Designing an antibody against a Nitrospira fibronectin type-III domain

The target is a fibronectin type-III domain-containing protein from Nitrospira: MARPMTRSYQMLHLAILLFALTACPSENPSLGSQFSSDSGTALLSWDASAGADIAGYKIYLATASGTYGTPIATTSTDITTYTVTGLATGTTYFFVVSAFNLDGAESTFSNEVSKVIP

The starting antibody Fv has a heavy chain (HC) and a light chain (LC): VH: EVQLVESGGGLVKPGGSLRLSCAASGFTFSDYTMHWVRQTPEKRLEWVATINHDGSRTYFPDSVKGRFTISRDNAKNSLYLQMNSLRAEDTAVYYCARRGHDPNPPSSIKFDVWGQGTTVTVSS VL: DIVMTQTPLSLSVTPGQPASISCKSSQRLVYSDGNSFLNWYLQKPGQSPQLLIYYASNRASGVPDRFSGSGSGTDFTLKISRVEAEDVGVYYCMQHLKLPLTFGGGTKVEIK

Predicted complex (target, then binder):
């Protein structure tokens, strides 16, 4: 059982890049508006937490501000980006990230960011 | 009383192997990240290995990586260091150490409890 | 690897007088949260190391308030306001910002 984390002065900075990191090669430009390879994703990026005790990051997704459940993904300490896929067009999604240590104790959440999926 | 007791040290020839043990008592062992730290004959302290509370993550410096393995048995309150392909520069007193819990901030690594050490001598 | 350099290598102190030990790191140990990833340990003669100070300035449980730590960035200091006979031993700093965890070479404190 992970111990509850106390408040950290270190805030994670989460940002959404304006385009998906997954390559969407356009093999045929004449396909017009039927090309939708950029929809349904959000590329997240955050600042690394300091300290040798940091074991990784947990990524959270919600459809309403502040209503986070269990993490959707976990990364190692050297991974500070994550592409969320499978998101519904027209829906606003909210995201936060936390850091966790070797014992599984978790920091407070980063700033919340949001994206309306095109 | 919180206590860590190391054992298994001894004299071994280069290329040989030893298994060190650390018996923990007086605290909930399975809640703590554990470490091995060694002290050379020149009195330098060197970090050797880390294992998290459930054994799912382990870490080593390059000097021992691939030769040393750290493990734990939480049911027996025991920490282990398997040392293979030993070299003269591995000669040291080996301490097990407990990572102290830090309520602020979560990223601290502090060795708040140390054992008494066990001596490993690697010599022809 | 982050190199930790301690000065002086040894220190001979009259009982009741202050002592000061320097630890310098090859990289900054403080980040945006204000924490300094530096600890101090004391190894008394014939004993294993014991924690004195964590995060540069926080005293560990049971450590007398004559011990104080300060500094940030790359320069850190451990001070003993009035040295007592029980303070004899070797003092080590340690960084825990990055793996591998690295210690300073030690400062031996003796009573004169």

Numbering is sequential along each chain, and residues without HC or LC belong to the target. The site centres on two stretches, Ala50 to Ala55 and Ala99 to Ser107, which offer small residues, the hydrophobic Leu102 and the acidic Asp53 and Asp103. A loop around Tyr9 also takes part. Each round edits the best design so far, called the parent sequence. All structures and binding effects here are computed rather than measured, and they may be mistaken.

1. What happens if we change HC threonine 50 to tyrosine? The edit is predicted to weaken binding. This CDR-H2 threonine only grazes target Leu102, and with tyrosine the antibody cannot be placed reliably. There may be too little room for an aromatic ring.

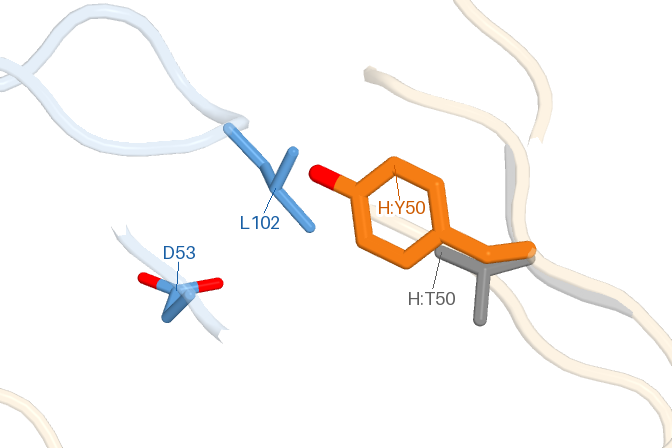
HC threonine 50 to tyrosine is laid onto the parent's pose near target Asp53 and Leu102, with the old side chain gray, the new one orange and target residues blue. Throughout, dashed lines are the polar contacts of just the one model drawn; the text goes by what most predictions agree on, which may be fewer bonds.

2. What about HC serine 108 to glycine, in CDR-H3? This is predicted to strengthen binding, and it enters the parent sequence. Serine has no steady contact, whereas glycine lightly touches target Asp53. Elsewhere, HC His53 gains hydrogen bonds to Asp103, and LC Leu97 settles against Ala50. Glycine's backbone freedom may let the loop fit more closely.

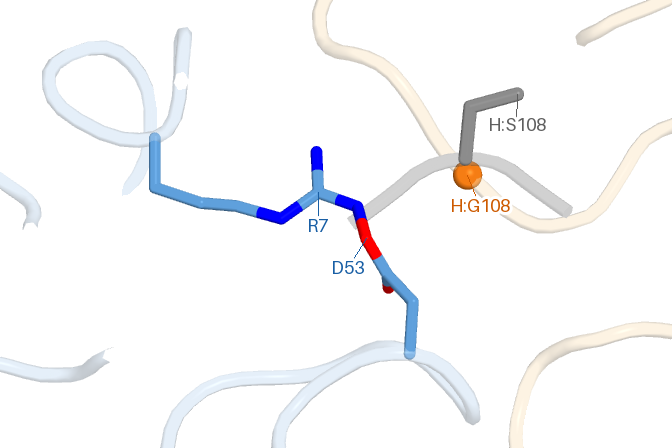
HC serine 108 to glycine is shown with target Arg7 and Asp53.

3. And next door, HC isoleucine 109 to glycine? It is predicted to destabilize the complex greatly. Isoleucine rests against target Ala52 and Asp53, and the glycine variant has no dependable pose. Removing the branched side chain probably takes away useful packing and may loosen the loop.

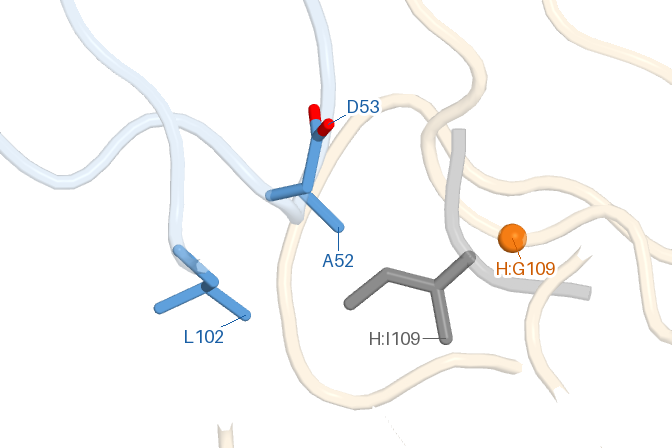
HC isoleucine 109 to glycine appears beside target Ala52, Asp53 and Leu102.

4. Suppose we combine HC arginine 99 to lysine, HC isoleucine 109 to asparagine and LC leucine 97 to isoleucine? The set is predicted to diminish binding. In the parent, HC Arg99 forms salt bridges with target Asp53 and Asp103, HC Ile109 covers Ala52 and Asp53, and LC Leu97 bonds to the backbone of Gly51 and Ala52. The variant's placement is uncertain, and no single edit can be blamed.

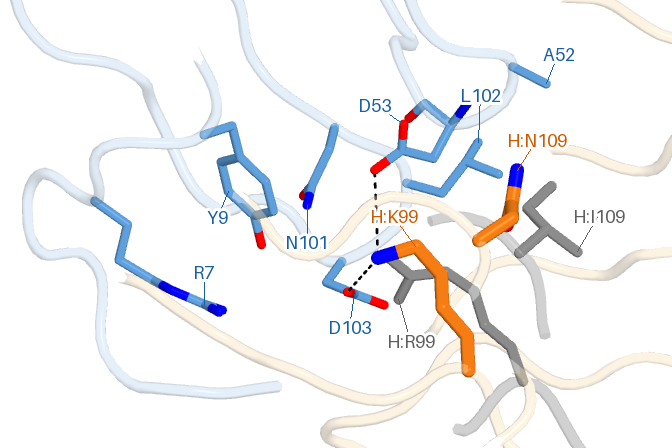
HC arginine 99 to lysine and isoleucine 109 to asparagine are shown among target residues including Ala52, Asp53 and Asp103.

5. How do HC histidine 53 to asparagine, HC proline 105 to phenylalanine and HC proline 106 to leucine fare together? They are predicted to boost binding, and all are kept. The pose shifts. Where HC Pro106 only brushes target Thr6 and Tyr9, leucine nestles among Tyr9, Ala99, Asn101, Ala105, Glu106 and Ser107, with a backbone hydrogen bond to Asn101. HC Asn53 still bonds to Asp103, while HC Phe105 has no steady contact. The leucine's packing is a plausible explanation, but these edits are not tested separately.

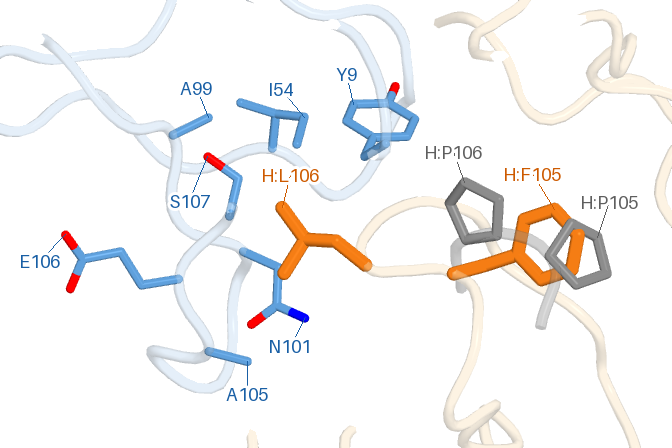
HC proline 106 to leucine and proline 105 to phenylalanine are shown near target Tyr9, Ala99, Asn101 and Glu106, with the old binder laid onto the new pose.

6. What follows from HC asparagine 52 to serine, HC asparagine 104 to arginine and LC leucine 99 to threonine? Binding is predicted to stay about the same, so the parent sequence stands. HC Arg104 reaches target Tyr9, but LC Thr99 loses most of leucine's contact with Ala52. HC Ser52 loses the hydrogen bond to the Leu102 backbone, while HC Thr33 and HC Asn53 gain bonds there. Gains and losses may cancel.

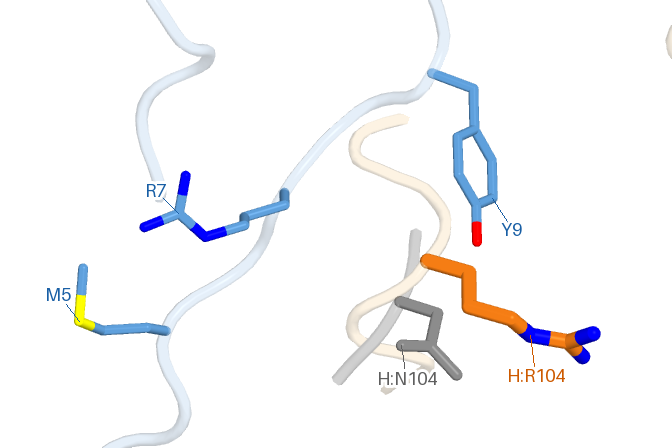
HC asparagine 104 to arginine is drawn with target Met5, Arg7 and Tyr9.

7. What does LC phenylalanine 37 to asparagine do in CDR-L1? It is predicted to weaken binding. The ring lies against target Ala50 and Gly51, which asparagine scarcely reaches, and HC Leu106 loses contact with Ala99 and Asn101. Such small target residues probably suit a broad aromatic face better than a short amide.

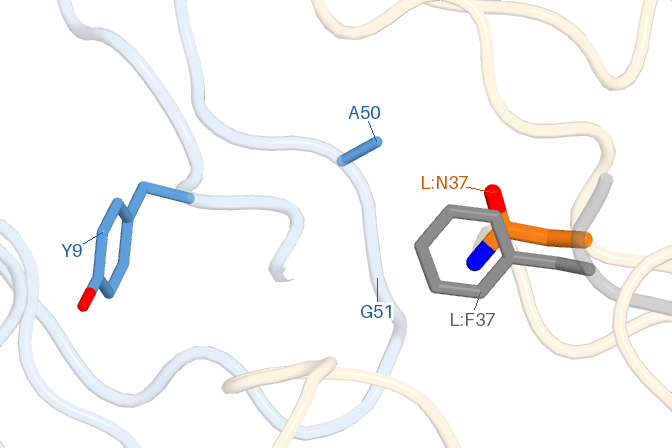
LC phenylalanine 37 to asparagine is shown with target Tyr9, Ala50 and Gly51.

8. How about HC threonine 33 to lysine, in CDR-H1? This edit is predicted to diminish binding sharply. Threonine hydrogen-bonds to target Asp103, and no trustworthy pose emerges with lysine. Although a positive charge complements aspartate, lysine may be too long for this spot.

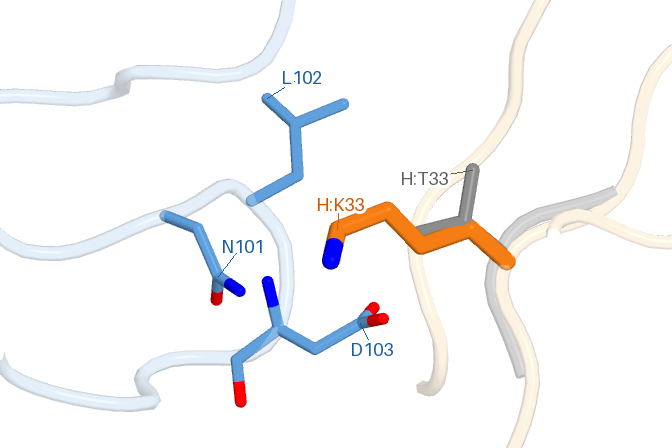
HC threonine 33 to lysine is laid onto the parent's pose beside target Asn101, Leu102 and Asp103.

9. What if we change HC asparagine 52 to lysine, HC proline 103 to leucine and LC serine 32 to leucine? Together they are predicted to destabilize the complex severely. HC Asn52 touches target Leu102 and bonds to its backbone, while the other two only skim Arg7 and Gln10, respectively. Disturbing the Leu102 contact could be costly, but the variant's pose is too uncertain to tell.

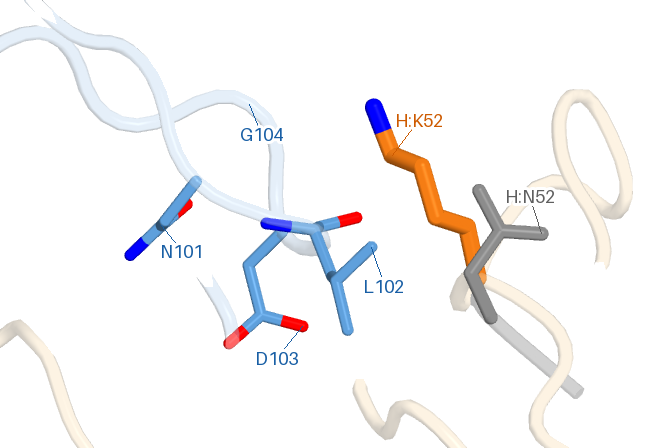
HC asparagine 52 to lysine appears with target Asn101, Leu102, Asp103 and Gly104.

10. Where do HC asparagine 104 to arginine, HC lysine 110 to glutamate and LC leucine 99 to threonine take us? They are predicted to stabilize the complex, and all carry forward. HC Arg104 brushes target Ser8 and Tyr9, HC Arg99 adds packing against Asp53, and HC Leu106 reaches Ile54. Yet contact with Ala52 thins, HC Ser107 loses Ala50 and Ile54, and HC Glu110 puts a negative charge near Asp53, where lysine has no steady contact. The contacts do not readily explain the gain.

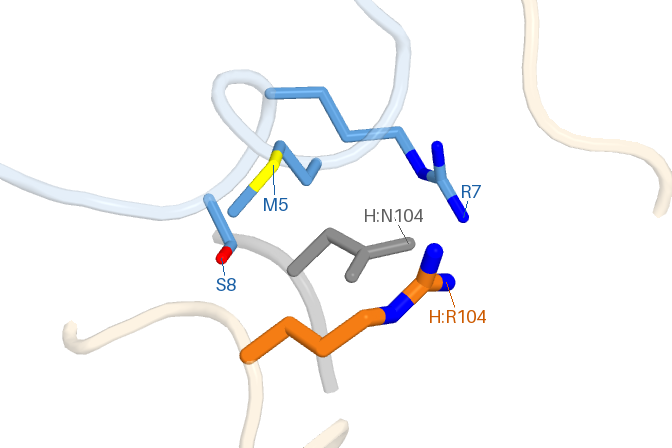
HC asparagine 104 to arginine is shown near target Met5, Arg7 and Ser8.

11. What would you expect from LC leucine 97 to serine, in CDR-L3? It is predicted to boost binding and joins the parent sequence. Both this position and LC Tyr31 give up packing against target Ala50, but serine keeps the backbone hydrogen bond to Ala52 and adds one to Gly51. Backbone pairing seems to matter more here than side-chain bulk.

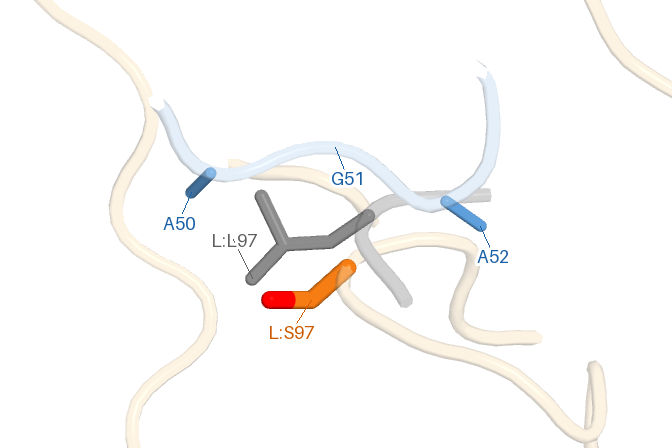
LC leucine 97 to serine is drawn beside target Ala50, Gly51 and Ala52.

12. What happens on returning HC arginine 104 to asparagine? The reversal is predicted to weaken binding, so arginine stays. Either residue only grazes the target loop around Arg7 and Ser8. With asparagine, however, target Asp53 loses packing from HC Arg99 and a backbone hydrogen bond from HC Gly108. Arginine may help indirectly, by influencing how CDR-H3 sits.

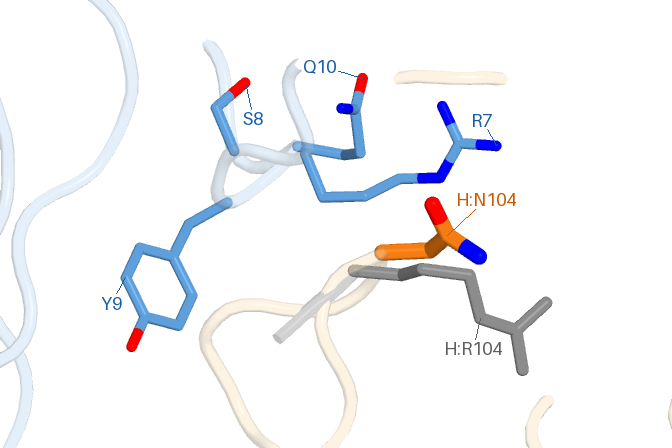
HC arginine 104 to asparagine is shown with target Arg7, Ser8, Tyr9 and Gln10.

13. What comes of HC tyrosine 59 to histidine, HC glycine 108 to phenylalanine and LC tyrosine 31 to threonine? The combination is predicted to diminish binding greatly. The tyrosines touch the target only lightly, whereas the HC Gly108 backbone bonds to Asp53. A ring might crowd that close approach, though the variant has no reliable pose and any of the edits could contribute.

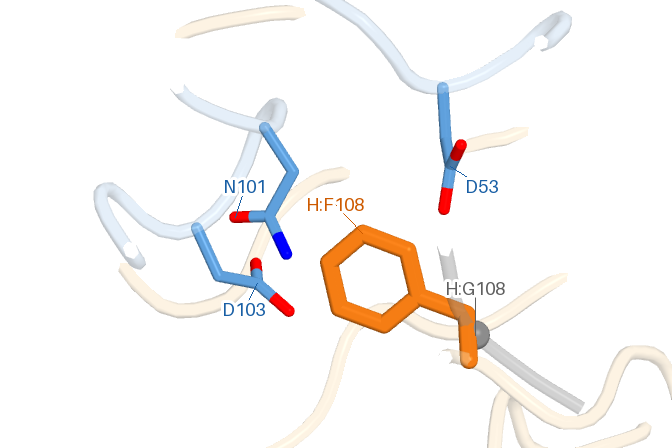
HC glycine 108 to phenylalanine is laid onto the parent's pose near target Asp53, Asn101 and Asp103.

14. And HC threonine 33 to alanine, with HC arginine 57 to lysine and HC tyrosine 59 to glutamate? These are predicted to destabilize the complex. Alanine lacks the hydroxyl that bonds to target Asp103, lysine keeps contact with Leu102 but loses Ala55, and glutamate merely brushes Ala52 and Leu102. The lost contacts probably matter, but their shares are unknown.

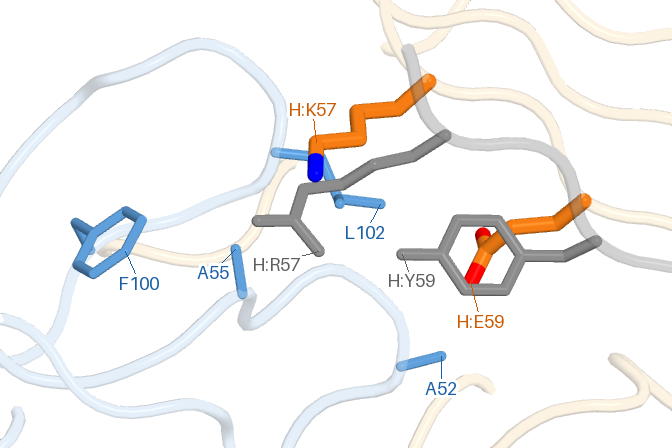
HC arginine 57 to lysine and tyrosine 59 to glutamate appear with target Ala52, Ala55, Phe100 and Leu102.

15. How does HC arginine 99 to asparagine fare? It is predicted to weaken binding drastically. Asparagine hydrogen-bonds to target Asp53, but the salt bridges to Asp53 and Asp103 are gone. A short, neutral amide apparently cannot replace a long, charged side chain that spans both acids.

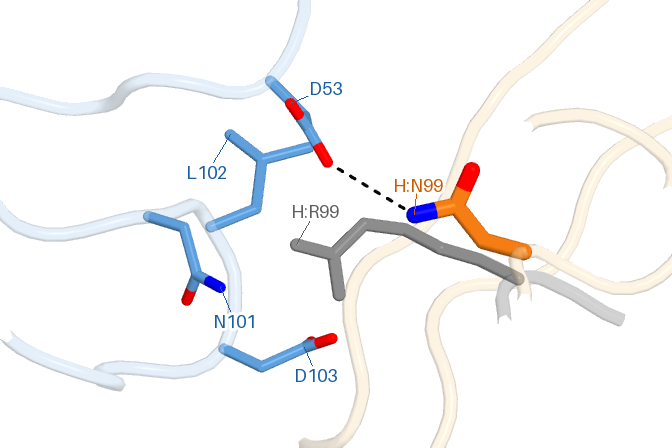
HC arginine 99 to asparagine is shown with target Asp53, Asn101, Leu102 and Asp103.

The best design comes from round 11. It carries HC Asn53, Arg104, Phe105, Leu106, Gly108 and Glu110, with LC Ser97 and Thr99. It is predicted to bind far better than the starting antibody, though confidence in its modelled interface is only moderate.

Its sequence is: VH: EVQLVESGGGLVKPGGSLRLSCAASGFTFSDYTMHWVRQTPEKRLEWVATINNDGSRTYFPDSVKGRFTISRDNAKNSLYLQMNSLRAEDTAVYYCARRGHDPRFLSGIEFDVWGQGTTVTVSS VL: DIVMTQTPLSLSVTPGQPASISCKSSQRLVYSDGNSFLNWYLQKPGQSPQLLIYYASNRASGVPDRFSGSGSGTDFTLKISRVEAEDVGVYYCMQHSKTPLTFGGGTKVEIK

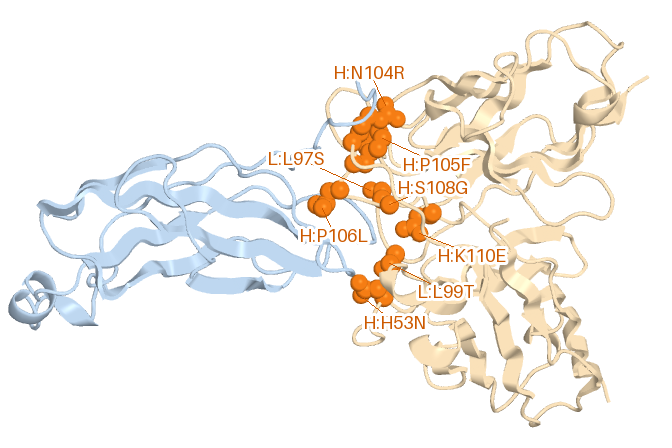
The whole final complex is shown with the target pale blue, the antibody pale orange and the side chains that differ from the start as orange spheres.

So what does this target want? The predictions favor arginine at HC 99 to bridge target Asp53 and Asp103, with compact hydrogen-bonding residues such as HC Thr33, HC Asn52 and HC Asn53 around Leu102 and Asp103. In CDR-H3 they favor arginine at HC 104, glycine at HC 108 and isoleucine at HC 109. Leucine at HC 106 packs broadly, although its own contribution is not isolated. Along target Ala50 to Ala52, they favor an aromatic ring at LC 37 and a small residue at LC 97 that pairs through its backbone. They disfavor long or bulky replacements at HC 33 and HC 50, and stripping away the packing of HC Ile109, the ring of LC Phe37 or the charge of HC Arg99.